# Design review: a minibinder for a Zeaxanthinibacter NIL domain-containing protein

The target is a NIL domain-containing protein from Zeaxanthinibacter, and the sequence used here may be just one domain of it.

Target sequence: MKVLAHVKDFSSISDKMKIQRNLSKIMNVRILDSDLHTQALTILCGNEFALEQAIRELDRIGLPATFQVLNGQKRSSERSPQPVI

The starting design is a 92-residue minibinder: SRADEEFDRAFERFLADFKKEYRRLKRKKKKGKLSKKEKKLLRAILAFARALNSAHMNYKIKEAFERLLKRYSKNRALIRSHKRFMELWRAD

Computed backbone of the complex, before any changes:
């Protein structure tokens, strides 16, 4: 399951390294992207337990986040993923 | 924690030395003055910079950069600060 995290205190390259260092230790968690300018972190979690561990770890290291699961949006009824304006 | 603070300081020192070496090599490149060793070093620095800016800092990238620094760099401060950063990373 792909998850977007908004990390409100994510403000430095050192914070990026801290996230990388600590989340890489969690089984079934992979960091897909992190963007310091948007304060966004995209992770791949193998299951709900892995997501809970990632949430707890971000809280522990002082970088709490709000989370949005992205895979649940694939069943949108509109079926037009990207109309060009 | 004390260990997290130590890691953060070591990384910041390494990052400062890394950026300084990148700027030095980039200026030499603009003047067409890079040696063969310096071209390889700059390539390694650019690859590691891309890894720092992405989320994909894996053990292969870290090990490759350490080897290339030891082989092609004469910048003792950068070699030392990178070594300290790697020591703290491995201790986890």
């Amino acid at each position: 399951m792909k998850v977007l995290a908004h990390v409100k205190d994510f403000s430095s390259i050192s914070d990026k390294m801290k996230i990388q260092r600590n989340l890489s230790k969690i089984m079934n968690v992979r960091i897909l992207d992190s963007d310091l300018h948007t304060q966004a972190l995209t992770i791949l979690c193998g299951n709900e337990f892995a997501l809970e561990q990632a949430i707890r770890e971000l809280d522990r290291i002082g970088l709490p986040a709000t989370f949005q699961v992205l895979n649940g949006q694939k069943r949108s009824s509109e079926r037009s993923p990207q109309p060009v304006i | 924690s004390r260990a997290d603070e130590e890691f953060d300081r070591a990384f910041e020192r390494f990052l400062a030395d890394f950026k300084k070496e990148y700027r030095r090599l980039k200026r030499k490149k603009k003047k067409g003055k890079l040696s063969k060793k310096e071209k390889k070093l700059l390539r390694a620095i650019l690859a590691f910079a891309r890894a720092l800016n992405s989320a994909h800092m894996n053990y292969k990238i870290k090990e490759a950069f350490e080897r290339l620094l030891k082989r092609y760099s004469k910048n003792r401060a950068l070699i030392r600060s990178h070594k300290r950063f790697m020591e703290l990373w491995r201790a986890d």

The target's site has a helical part, comprising Ile13, Ser14, Lys16, Met17, Lys18, Gln20, Arg21, Asn22, Lys25, Arg60 and Ile61, and a strand running from Ile31 to Ser34. The binder meets it with helices 1 and 4, the end of helix 2, the loop that follows helix 2, and its C-terminal tail.

All structures and outcomes here are computed rather than measured, with effects on binding inferred from models of the complex. Each variant mutates the running best, which is initially the starting design.

## The binder's termini and the surface around target Arg21

The Asp4→Glu variant is predicted to be a worse binder than the running best. In binder helix 1, Asp4 forms a salt bridge with target Arg21. Glutamate keeps the charge but adds a methylene, so reach may matter, although the variant yields no reliable pose in which to check this.

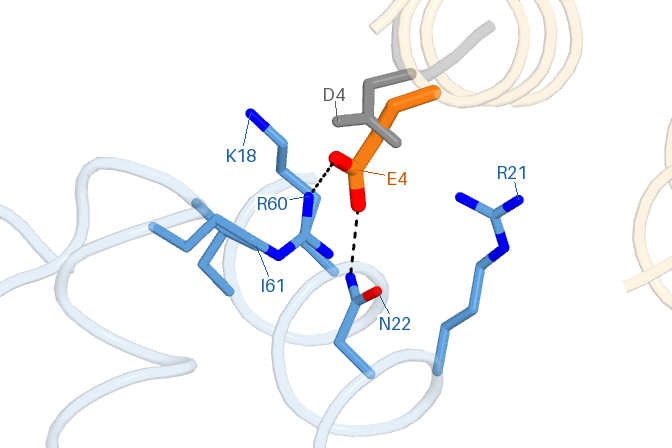
Asp4→Glu, with the old side chain gray, the new one orange, and target residues including Arg21, Asn22 and Arg60 blue. These views use one predicted model apiece and draw its polar contacts as dashes; the discussion ignores those that don't recur across predictions.

Predicted binding with Phe7→Arg and Ala55→Thr worsens. Binder Phe7 lies against target Met17 and Arg21, while Ala55 in the loop rests on target Asp33. The variant cannot be placed with confidence. An arginine facing target Arg21 could be repelled, but the effects of these mutations cannot be separated.

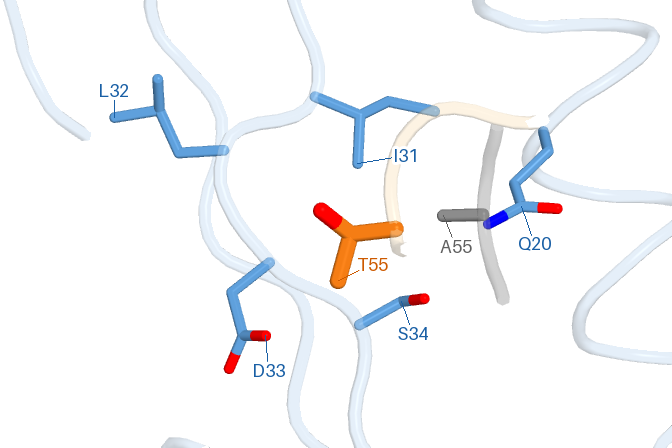
Ala55→Thr beside target Gln20 and Ile31 through Ser34.

Introducing Asp92→Asn decreases the binder's predicted affinity. Its terminal Asp92 forms salt bridges with target Arg21 and Lys25 and also leans against that lysine. No dependable pose emerges, but a neutral amide is plausibly a poorer partner for this basic patch. The starting design remains the running best.

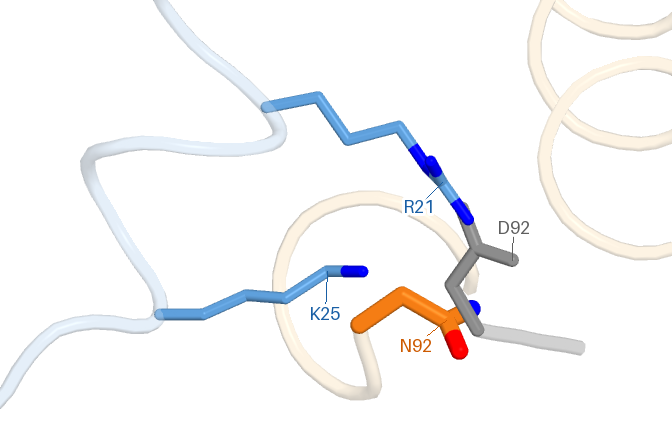
Asp92→Asn with target Arg21 and Lys25.

## Helix 1 and the loop facing the target's strand

For Leu15→Tyr with Ala55→Ser, computed binding improves relative to the running best. In helix 1, Tyr15 covers target Ile13, as the leucine does. Binder Ser55 stays against target Asp33 and uses its hydroxyl to hydrogen-bond to the backbone of target Ser34. Backbone hydrogen bonds also appear from binder Ser54, Leu88 and Ala91 to target Gln20, Arg21 and Lys25, respectively. Neither mutation can be credited alone, and both are carried forward.

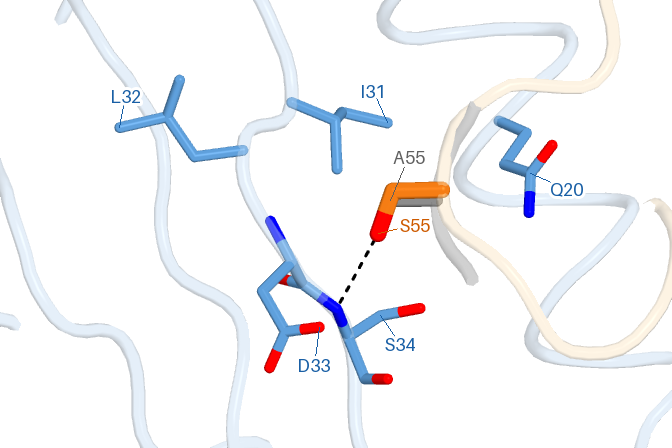
Ala55→Ser near target Asp33 and Ser34.

The Asp8→Ser variant is modelled as a better binder than the running best and replaces it. In helix 1, Asp8 has a salt bridge with target Lys18, whereas serine only grazes target Ser14 and Lys18. Elsewhere, binder Asp4 gains a hydrogen bond to target Asn22, binder Glu12 meets target Ser14, and the backbone of binder Leu52 bonds to target Lys16. The smaller residue may let the helix settle in a way that outweighs the lost charge pair.

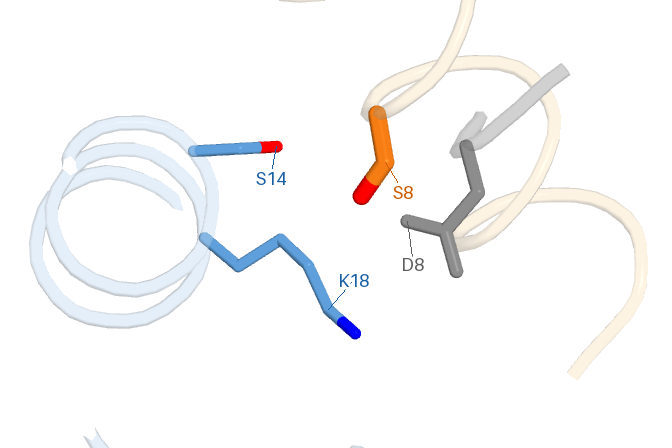
Asp8→Ser opposite target Ser14 and Lys18.

## Helices 3 and 4

Predicted binding with Lys62→Leu holds. Neither residue at this helix 3 position has a consistent contact with the target. Binder Met57 gains contact with target Met17, and binder Ser55 again shows its bond to the backbone of target Ser34, without a clear benefit. The running best is unchanged.

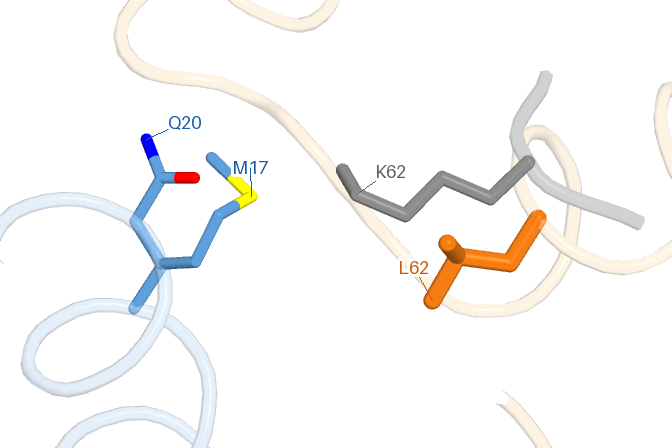
Lys62→Leu, shown with target Met17 and Gln20.

Introducing Phe85→Trp increases predicted affinity, and the mutation is kept. In helix 4, Phe85 makes no lasting contact with the target, but tryptophan reaches target Met17. The larger ring probably helps enclose that hydrophobic side chain. Binder Ser1 also gains a hydrogen bond to target Arg60, while the contacts of binder Glu12 with target Ser14 and binder Leu52 with target Lys16 drop away.

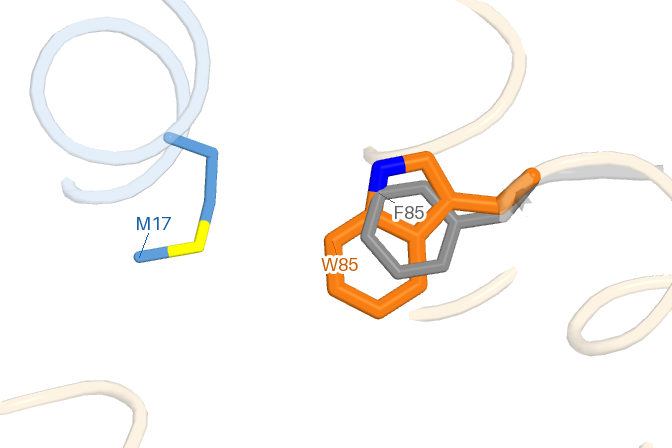
Phe85→Trp with target Met17.

## The end of helix 2, its loop and the flanking helices

With Ser54→Gly and Lys62→Leu, computed binding is stronger than that of the running best, and both are carried forward. Binder Gly54 keeps the backbone hydrogen bonds to target Lys16 and Gln20, and binder Leu62 still has no stable target contact. Nearby, binder Leu52 regains its bond to target Lys16, binder Ser55 adds one to target Ser34, and binder Met57 meets target Met17. Since Lys62→Leu alone is neutral in an earlier design, glycine is the likelier contributor, perhaps because it eases the loop's turn.

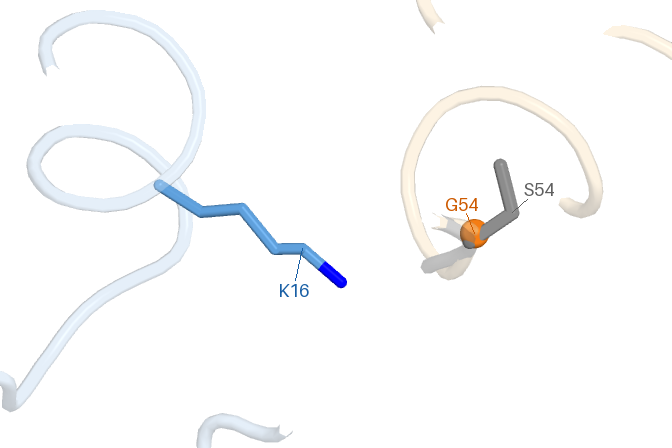
Ser54→Gly beside target Lys16.

The Gly54→Leu variant is expected to bind less well than the running best. The leucine's backbone bonds to target Gln20 but no longer to target Lys16. Binder Leu52 also loses its bond to that lysine, and binder His56 leaves target Leu32. A bulky side chain here seems to disturb the loop on either side.

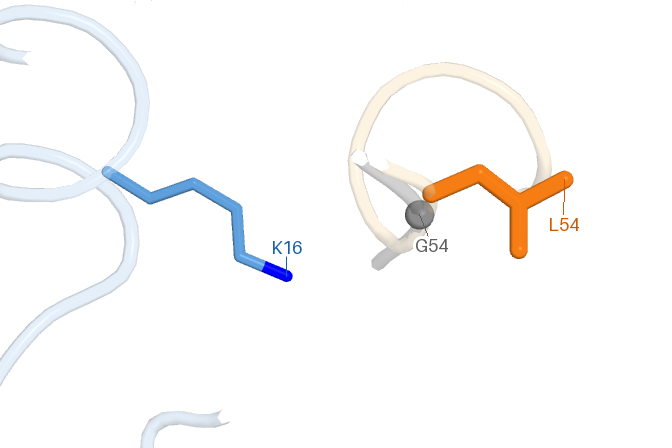
Gly54→Leu beside target Lys16.

Modelled binding with Tyr15→Pro and Leu52→Arg worsens greatly. In the running best, Tyr15 covers target Ile13, while binder Leu52 touches target Met17 and bonds through its backbone to target Lys16. The variant has no trustworthy pose. Proline could disrupt helix 1, and arginine brings charge to a hydrophobic contact, so either may be responsible.

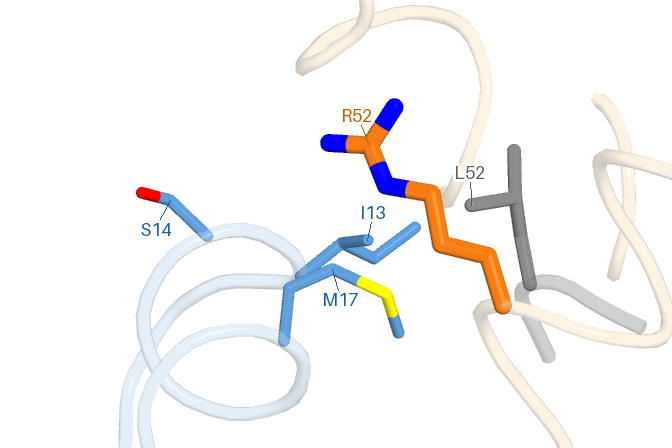
Leu52→Arg, with the variant laid onto the earlier design's pose, near target Ile13, Ser14 and Met17.

Introducing Leu52→Phe and Ser55→Arg sharply lowers predicted affinity. Binder Phe52 contacts target Ile13 and Met17 but lacks the backbone bond to target Lys16. Binder Arg55 stays against target Asp33, yet trades serine's hydrogen bonds with target Asp33 and Ser34 for bonding to the backbone of target Leu32, from which binder His56 withdraws. A salt bridge from binder Asp4 to target Arg21 and a backbone bond from binder Trp89 to target Lys25 do not compensate. One or both replacements may be too large for this turn.

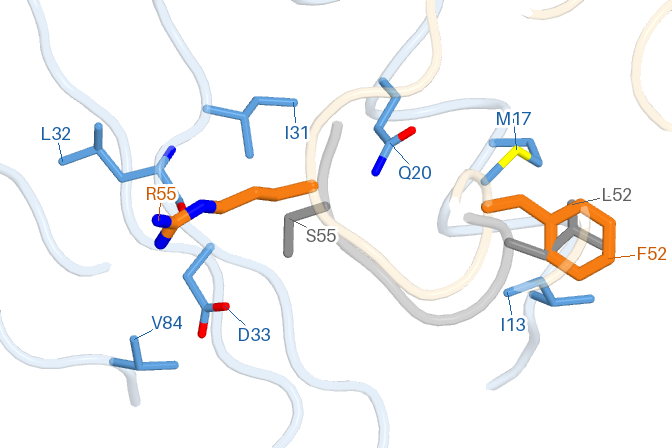
Ser55→Arg and Leu52→Phe among target residues including Ile13, Met17, Leu32 and Asp33.

For Tyr15→Asp with Leu88→Phe, computed binding is far weaker than that of the running best. Binder Asp15 gives up the contact with target Ile13. In helix 4, Phe88 keeps the backbone bond to target Arg21, but its neighbour Trp89 comes off target Gln20. Binder Ser8 gains a hydrogen bond to target Ser14. Uncovering the isoleucine is a plausible cost, though a disturbed helix 4 may contribute.

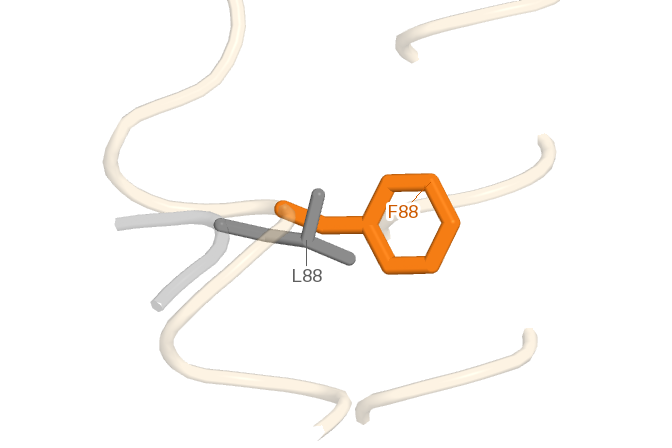
Leu88→Phe, with no target residue close enough to be drawn.

The variant with Gly54→Glu and Ser55→Asn is predicted to be a poorer binder than the running best. Binder Asn55 preserves the hydrogen bonds to target Asp33 and Ser34 and also touches target Ile31. However, binder positions 52 and 54 lose their backbone bonds to target Lys16, and binder His56 parts from target Leu32. The same losses accompany Gly54→Leu, which suggests, without proving, that removing glycine is the problem. New contacts from binder Asp4 and Glu12 to target Arg21 and Ser14, respectively, do not offset them.

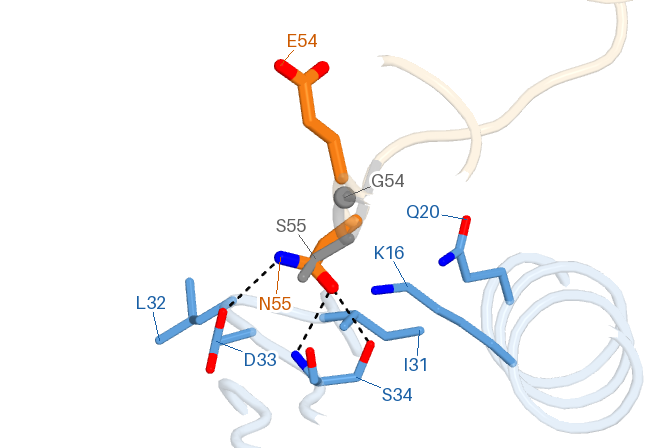
Ser55→Asn and Gly54→Glu with target Lys16, Gln20 and Ile31 through Ser34.

## The aromatic face of helix 1

Predicted binding with Phe7→Lys is much worse. Binder Phe7 spreads across target Met17, Lys18 and Arg21, and the lysine variant finds no convincing pose. An aromatic ring can rest on methionine and on the aliphatic stems of basic residues, whereas lysine probably offers less surface and adds repulsion.

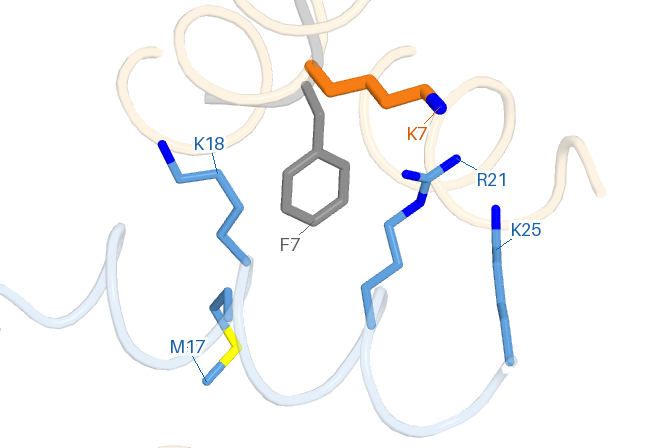
Phe7→Lys, with the variant laid onto the earlier design's pose, near target Met17, Lys18, Arg21 and Lys25.

Introducing Phe11→Leu reduces computed affinity. Binder Phe11 spans target Ile13, Ser14 and Met17, while leucine misses the isoleucine. Binder Ser8 gains a hydrogen bond to target Lys18 and binder Glu12 meets target Ser14, but apparently neither makes up for the ring's reach.

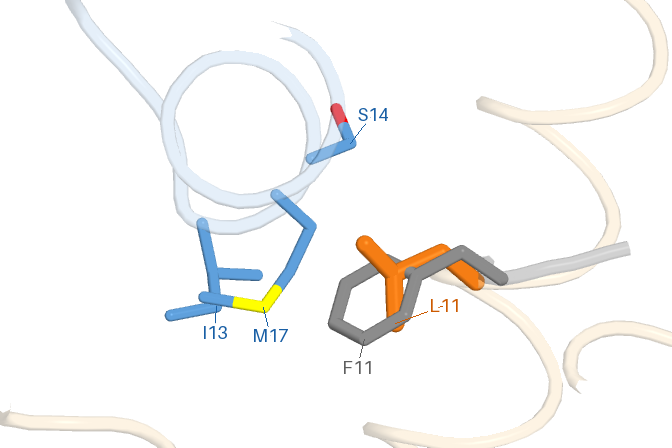
Phe11→Leu facing target Ile13, Ser14 and Met17.

## Along the target's helix and strand

For Asn53→Ser, predicted binding is essentially unchanged, and the running best stands. At the end of helix 2, either residue hydrogen-bonds to target Lys16 through its backbone, which probably explains why the swap matters little.

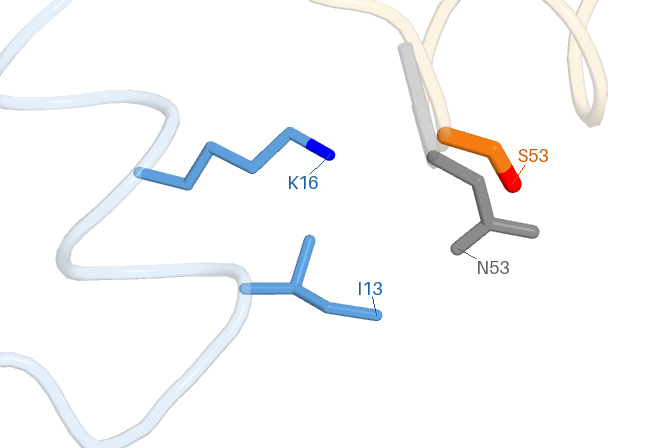
Asn53→Ser near target Ile13 and Lys16.

The Glu12→Asp variant is modelled as about as good a binder as the running best and is not adopted. Either acid at this helix 1 position only brushes target Ser14, so shortening it seems to sacrifice little.

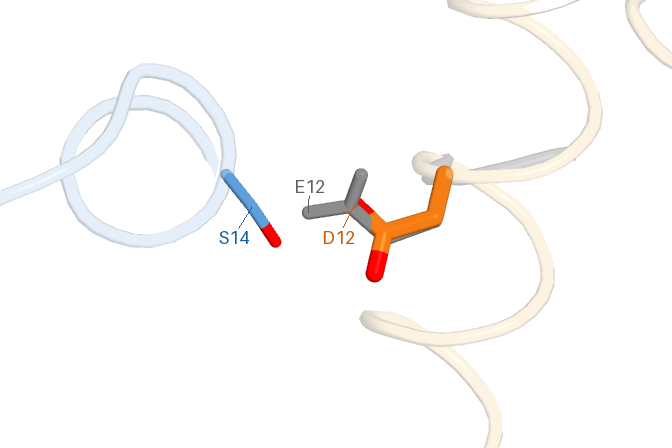
Glu12→Asp with target Ser14.

Computed binding with Ser55→Asp holds, and serine is retained. Binder Asp55 lies against target Ile31, Asp33 and Ser34 and keeps the hydrogen bonds to that serine. It no longer bonds to target Asp33, whose like charge is now close. Binder His56 loses target Leu32, while binder Glu12 gains contact with target Ser14. Broader packing may balance the repulsion.

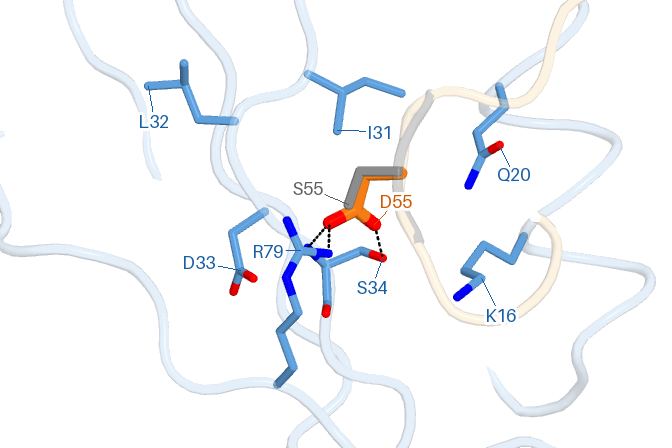
Ser55→Asp, with the old binder laid onto the new pose, near target residues including Ile31, Asp33 and Ser34.

Introducing Phe7→Val and Leu52→Asn greatly decreases predicted affinity. Both original binder residues lie against target Met17, and no reliable pose is found for the variant. Valine is smaller than phenylalanine and asparagine is polar, so the cover over that methionine probably suffers, though each mutation's share is unknown.

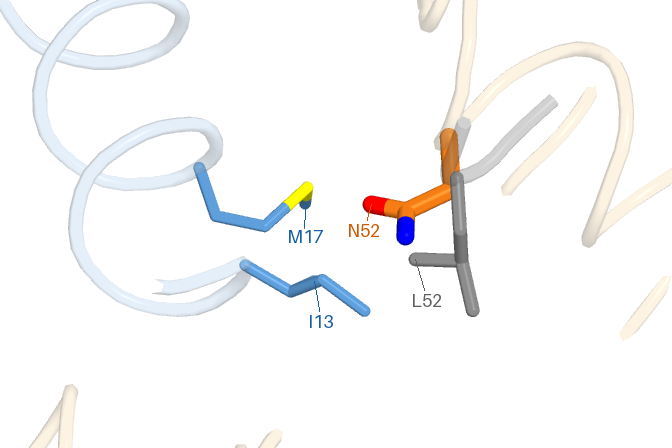
Leu52→Asn with target Ile13 and Met17.

## The interface as a whole

The best design overall carries Asp8→Ser, Leu15→Tyr, Ser54→Gly, Ala55→Ser, Lys62→Leu and Phe85→Trp. It is predicted to bind far better than the starting design, and its interface is modelled with confidence.

Final sequence: SRADEEFSRAFERFYADFKKEYRRLKRKKKKGKLSKKEKKLLRAILAFARALNGSHMNYKILEAFERLLKRYSKNRALIRSHKRWMELWRAD

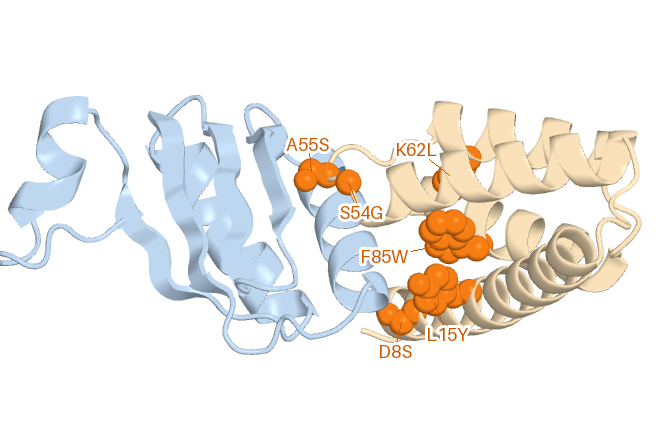
The whole final complex, with the target pale blue, the binder pale orange, and side chains that differ from the start as orange spheres.

The predictions favor a broad hydrophobic cover over target Met17 and Ile13. Binder Phe7, Phe11, Leu52, Met57, Trp85 and Trp89 surround the methionine, while binder Phe11 and Tyr15 cover the isoleucine. Single mutations support large aromatic side chains at binder positions 7, 11 and 85.

They also favor a turn whose backbone can hydrogen-bond to target Lys16 and Gln20, with glycine at binder position 54 and a compact polar residue at 55 to meet target Asp33 and Ser34. Serine is preferred to aspartate at binder position 8, while positions 12 and 53 tolerate conservative swaps. Aspartate is preferred at binder positions 4 and 92, although that evidence comes only from the starting design.

The predictions argue against positive charge at binder position 7, a smaller side chain at 11 and bulk at 54. On the less direct evidence of paired mutations, they also disfavor proline or aspartate at 15, arginine at 55, and replacing the leucine at 52.